Antibody Fv substitutions at the surface of a LexA family protein

The target is a LexA family protein from Bradyrhizobium.

Target sequence: MSQKSGARFTEKQGHYLAFIYTYSHMFGRPPAEADMRRHFGVSPPSVHQMIVTLERNGLIRRRADTPRSIEILVRPENLPILSWLGIKPSKSL

Starting Fv, with each chain numbered sequentially: VH: DVQLKQSGSSLVQPSQSLSVTCTVSGFSLTNSFIHWVRQSPGKGLEWLGVIFPSGLTYYNAAFISRLSITKDNSKSQVFFKMNSLQARDTAIYYCARTKITERLGSGMDYWGQGTSVTVSS VL: DIQVTQTPSSLSASLGGKVTITCKTSQDISKWLAWYQHKPGKGPRLLIHYASTLAPGIPSRFSGSGSGRDYSFSISNLEPEDIATYYCLQNRGDPTFGGGTKLEIK

All structures here are predicted, and every statement about binding is computed from them rather than measured.

Step 1. Heavy Leu56Tyr replaces a CDR-H2 leucine that rests against target Phe19 and His39. The variant is predicted to behave as an improved binder and becomes the parent sequence. The pose shifts, and the tyrosine keeps both contacts, adds target Tyr23 and hydrogen-bonds to target Arg38, although heavy Ser54 and Tyr58 give up some interactions. A ring tipped with a hydroxyl probably suits this mixed aromatic and charged patch.

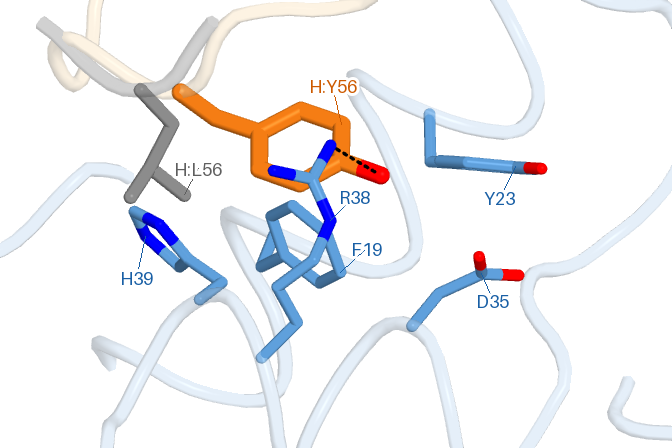
Heavy Leu56Tyr, with the old binder laid onto the new pose, shows the old side chain in gray, the new in orange and target Phe19, Tyr23, Arg38 and His39 in blue. Only one of the repeated predictions is pictured each time, with dashes for its possible hydrogen bonds; the text counts only contacts that most of the models share.

Step 2. Heavy Ser54Phe + Arg103Gly changes a CDR-H2 serine hydrogen-bonded to target His39 and a CDR-H3 arginine that grazes target His25. The mutant should bind more avidly than the parent sequence, and both substitutions are carried forward. Heavy Phe54 lies against target Ala18 and Leu85, heavy Gly103 stays marginal, and heavy Ile100 gains target Ile87. Added nonpolar contact is a plausible cause, but neither substitution can be credited alone.

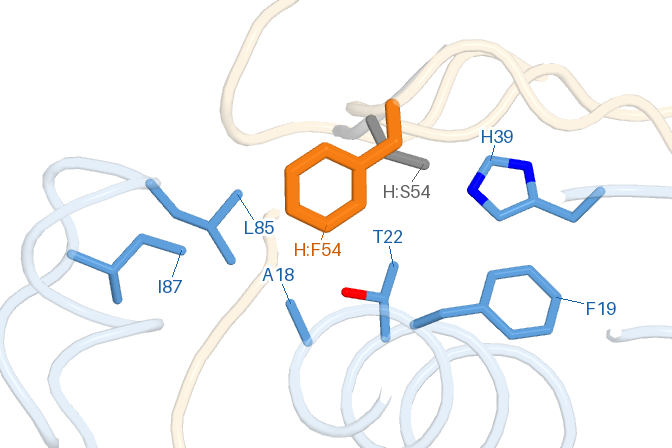
Heavy Ser54Phe is shown with target Ala18, His39, Leu85 and Ile87.

Step 3. Heavy Ile100Ser alters a CDR-H3 residue that touches target Thr22, His25 and Ile87. The binder bearing it is expected to engage the target far less tightly than the parent sequence, which is retained. No reliable pose emerges. Serine is probably too small and polar to cover the surface that isoleucine does.

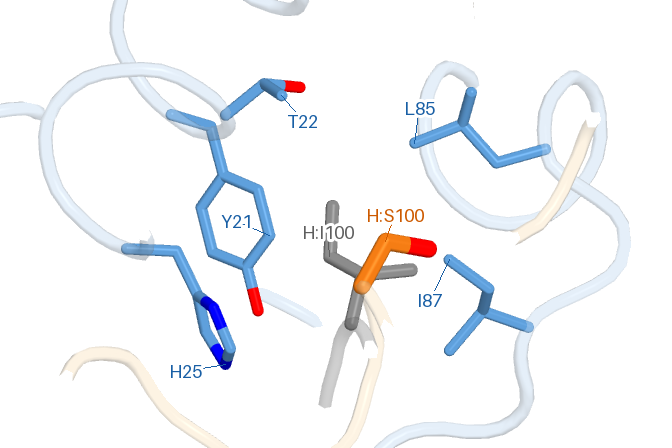
Heavy Ile100Ser is laid onto the parent pose beside target Thr22, His25 and Ile87.

Step 4. Heavy Val50Arg + Tyr56Met changes two CDR-H2 residues. The valine brushes target Met26 and Phe27, while the tyrosine now contacts target Phe19, Tyr23 and His39 and hydrogen-bonds to Asp35. The variant is modelled as a severely compromised binder and is dropped. It cannot be placed with confidence. Either a bulky charge beside nonpolar residues or the loss of the tyrosine could be responsible.

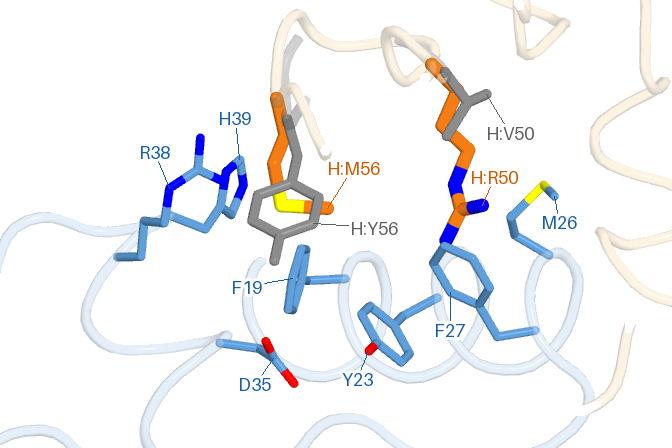
Heavy Val50Arg + Tyr56Met is laid onto the parent pose near target Phe19, Tyr23, Met26 and Phe27.

Step 5. Heavy Tyr56Leu + light Arg92Leu replaces the same tyrosine and a CDR-L3 arginine. The arginine hydrogen-bonds to the backbone of target Gly28 and, through its own backbone, to target Arg29. This mutant should bind much less avidly, so the parent sequence stands. Its pose is uncertain. Leucine offers no side-chain hydrogen bond at either site, which may matter at one or both.

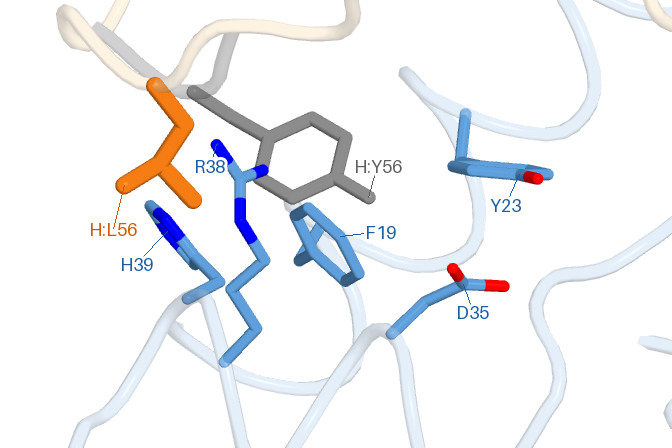
Heavy Tyr56Leu is laid onto the parent pose among target Phe19, Tyr23, Asp35 and His39.

Step 6. Light Asn91Leu exchanges a CDR-L3 asparagine that hydrogen-bonds to the backbone of target Met26. The resulting binder is predicted to engage far less tightly and is set aside. No dependable complex is obtained. Since leucine is similar in size but has no amide, the lost hydrogen bond is a likely cause.

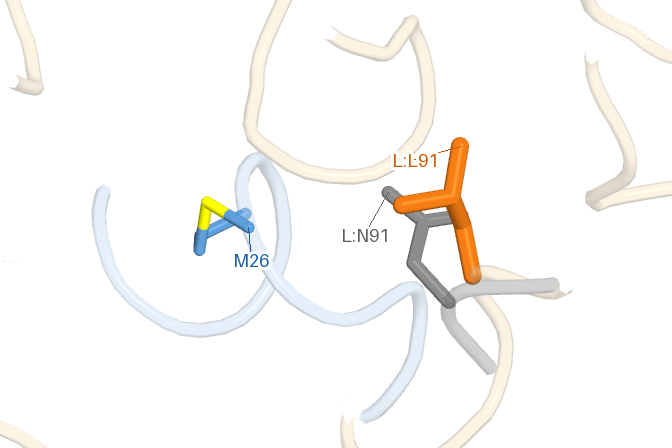
Light Asn91Leu is laid onto the parent pose next to target Met26.

Step 7. Heavy Thr101Ser removes a methyl group from a CDR-H3 residue whose backbone hydrogen-bonds to target Tyr21 and His25. In the prediction, the variant behaves as a much poorer binder, and it is not kept. The pose shifts, and of those bonds only the one to His25 survives. Heavy Phe54 leaves target Ala18 and Leu85, and light Arg92 loses its bond to target Gly28. The branched threonine may hold the loop in a shape on which distant contacts depend.

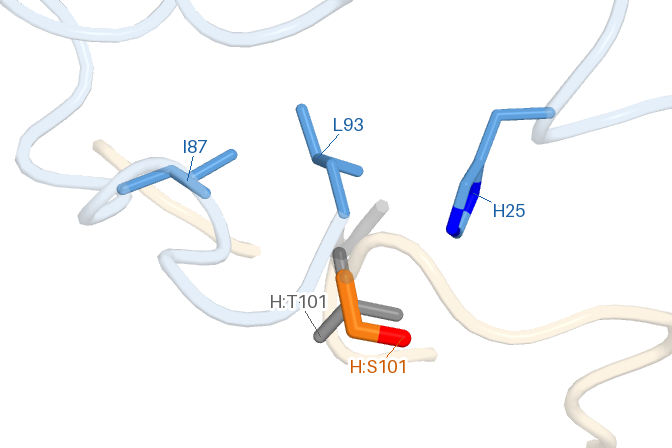
Heavy Thr101Ser is shown with target His25, Ile87 and Leu93.

Step 8. Heavy Tyr59Arg + light Asp94Asn alters a CDR-H2 tyrosine with no persistent target contact and a CDR-L3 aspartate that just reaches target Arg29. The mutant should bind far less avidly than the parent sequence and is discarded. Neither new residue holds a target contact, and light Arg92 no longer rests against target Gly28. The contacts do not explain so large a loss, though the more positive net charge might be unfavorable near target Arg29 and Arg38.

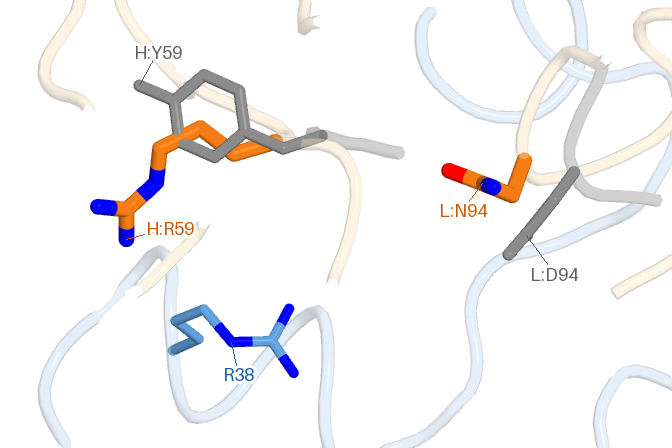
Heavy Tyr59Arg + light Asp94Asn is shown with target Arg38.

Step 9. Heavy Phe54Trp + light Arg92Ser replaces the ring lying on target Ala18 and Leu85 and the arginine bonded to target Gly28 and Arg29. The binder bearing both is computed to engage much less tightly and is not adopted. In a shifted pose, the tryptophan touches target Phe19, Thr22 and Leu85 and hydrogen-bonds to His39, while the serine only skims target Phe27 to Arg29. Heavy Ile100 loses target Ile87, and light Trp32 loses target Phe27. The larger ring's new contacts apparently fail to offset these losses, which either substitution could cause.

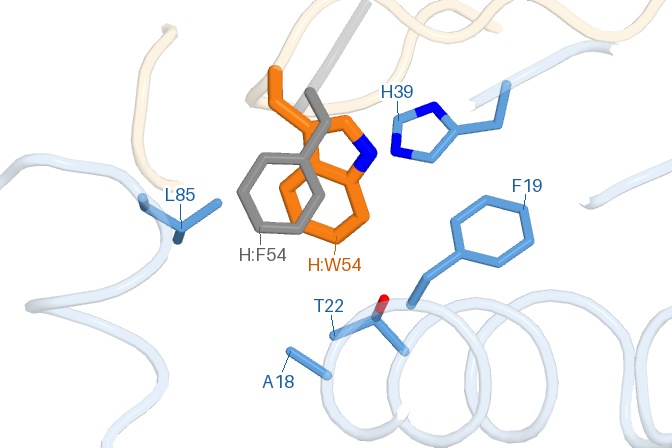
Heavy Phe54Trp is shown with target Ala18, Phe19, Thr22, His39 and Leu85.

Step 10. Heavy Tyr56Val changes only the tyrosine that meets target Phe19, Tyr23, Asp35 and His39. The variant is predicted to be a greatly weakened binder, leaving the parent sequence in place. It has no trustworthy pose. Valine is presumably too short to span this patch, and its side chain cannot hydrogen-bond.

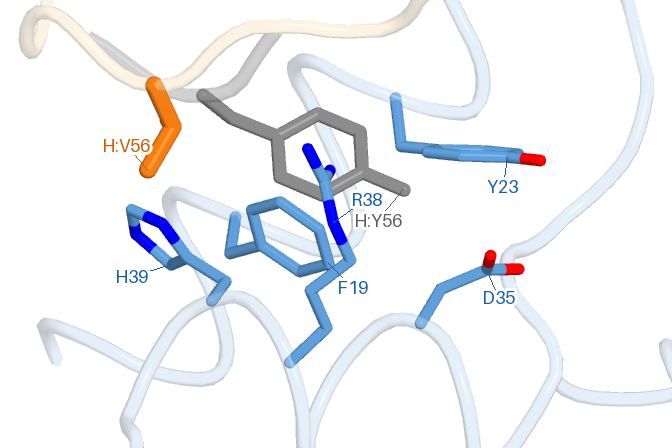
Heavy Tyr56Val is laid onto the parent pose among target Phe19, Tyr23, Asp35 and His39.

Step 11. Heavy Tyr56Ser again replaces the residue that lies on the target's aromatic patch and bonds to its Asp35. The mutant should bind much less avidly and is not carried forward. Its placement is unresolved. A hydroxyl seems insufficient without the ring that positions it and supplies contact area.

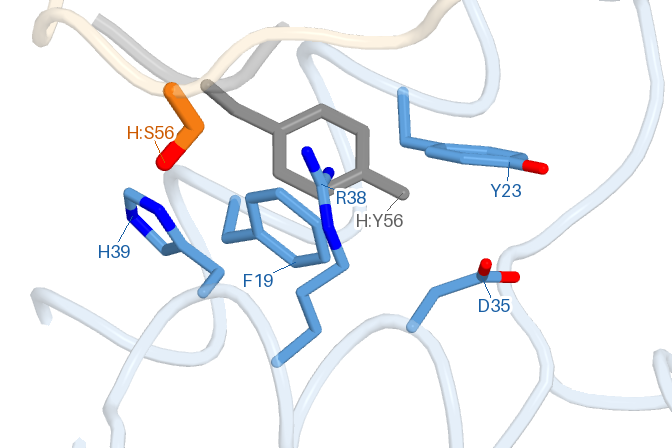
Heavy Tyr56Ser is laid onto the parent pose among target Phe19, Tyr23, Asp35 and His39.

Step 12. Heavy Phe52Val substitutes a CDR-H2 ring in contact with target Thr22, Tyr23, Met26 and Phe27. This binder is expected to engage far less tightly than the parent sequence, which is retained. The model settles on no convincing arrangement. Phenylalanine bridges successive turns of a target helix, a distance that valine probably cannot cover.

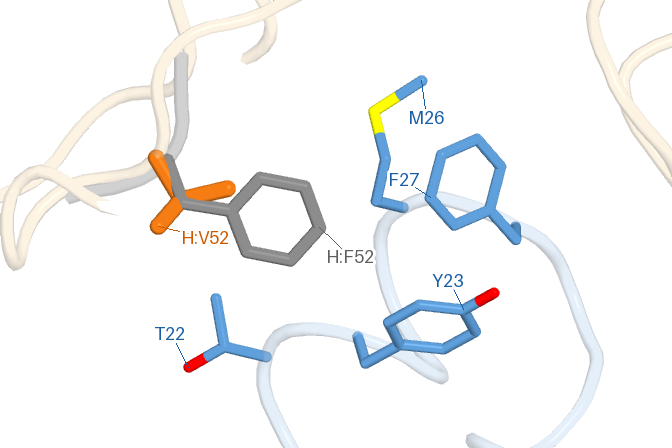
Heavy Phe52Val is laid onto the parent pose against target Thr22, Tyr23, Met26 and Phe27.

Step 13. Heavy Phe54Ser + Tyr56Leu restores the starting residues at the sites facing target Ala18 and Leu85 and the patch around target Tyr23. The variant is modelled as a heavily compromised binder and is dropped. It yields no reliable complex. Only heavy Gly103 distinguishes it from the start, which suggests that the glycine cannot sustain the earlier gains without one or both rings.

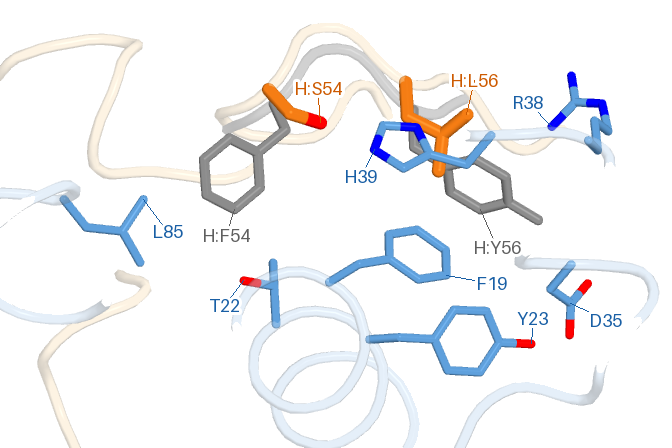
Heavy Phe54Ser + Tyr56Leu is laid onto the parent pose near target Phe19, Tyr23, His39 and Leu85.

Step 14. Heavy Glu102Phe replaces a CDR-H3 glutamate lying against target Pro89 and Ser90. The mutant should bind more avidly and becomes the parent sequence. The phenylalanine rests instead on target Pro76, and light Gly93 gains a backbone-to-backbone hydrogen bond with target Phe27. Aromatic rings often pair well with proline, and this contact, the new bond or both may account for the gain.

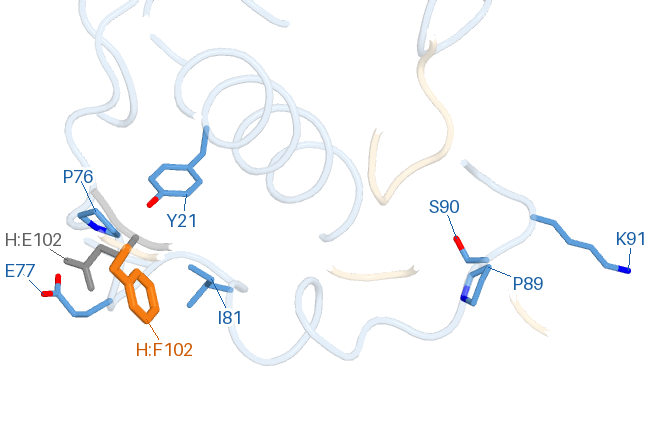
Heavy Glu102Phe is shown with target Tyr21, Pro76, Pro89 and Ser90.

Step 15. Heavy Phe33Leu changes a CDR-H1 ring that touches target Thr22 and Met26. The binder bearing it is predicted to engage about as tightly as the parent sequence, which is kept. The leucine retains only Met26. Heavy Phe54 trades target Ala18 for Phe19 and His39, while heavy Phe52 and Tyr56 lose their packing against target Phe19 and Asp35, respectively. A smaller nonpolar side chain appears adequate here, perhaps because Met26 stays covered.

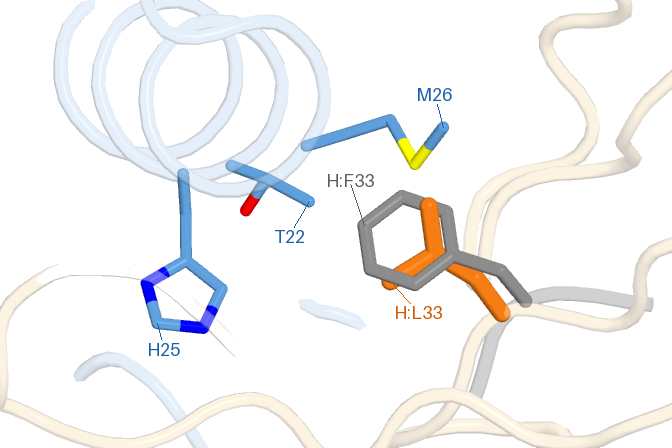
Heavy Phe33Leu is shown with target Thr22, His25 and Met26.

The best design overall comes from step 14 and carries heavy Ser54Phe + Leu56Tyr + Glu102Phe + Arg103Gly. It is predicted to bind far better than the starting Fv, and its interface is modelled with moderate confidence.

Final sequence: VH: DVQLKQSGSSLVQPSQSLSVTCTVSGFSLTNSFIHWVRQSPGKGLEWLGVIFPFGYTYYNAAFISRLSITKDNSKSQVFFKMNSLQARDTAIYYCARTKITFGLGSGMDYWGQGTSVTVSS VL: DIQVTQTPSSLSASLGGKVTITCKTSQDISKWLAWYQHKPGKGPRLLIHYASTLAPGIPSRFSGSGSGRDYSFSISNLEPEDIATYYCLQNRGDPTFGGGTKLEIK

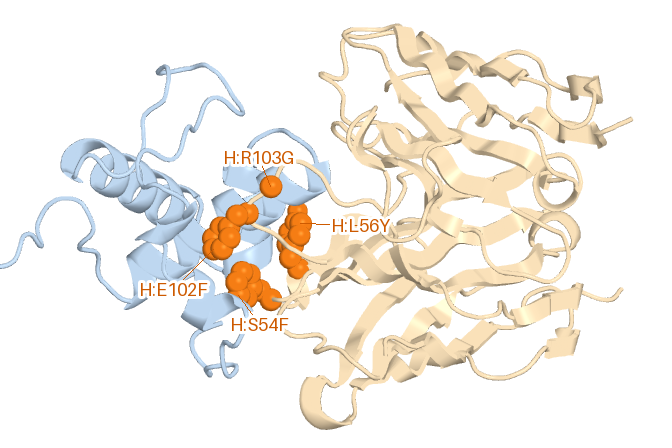
The final complex shows the target in pale blue, the binder in pale orange and the side chains that differ from the start as orange spheres.

The predictions favor a binder that covers the target's helical surface from Ala18 to Phe27 with aromatic CDR-H2 side chains. Heavy Phe52 spans the middle, and heavy Tyr56 combines ring contacts with hydrogen bonds to target Asp35 and Arg38. Heavy Phe54 ends up on target Ala18 and Thr22, although its contribution is never isolated. In CDR-H3, the models favor nonpolar heavy Ile100 against target Tyr21 and Thr22, branched heavy Thr101 beside it, and aromatic heavy Phe102 on target Pro76.

In the light chain, they favor hydrogen bonds to the target backbone around Met26 to Gly28. Light Asn91 has the clearest support, though its bond is not evident in the final model, where light Arg92 and Gly93 make such bonds. Heavy position 33 tolerates leucine. The predictions argue against smaller side chains at heavy 52, 56, 100 and 101, and against leucine at light 91. Less certainly, because the evidence comes from paired substitutions, they also discourage replacing light Arg92 or making heavy 50, heavy 59 or light 94 more positive.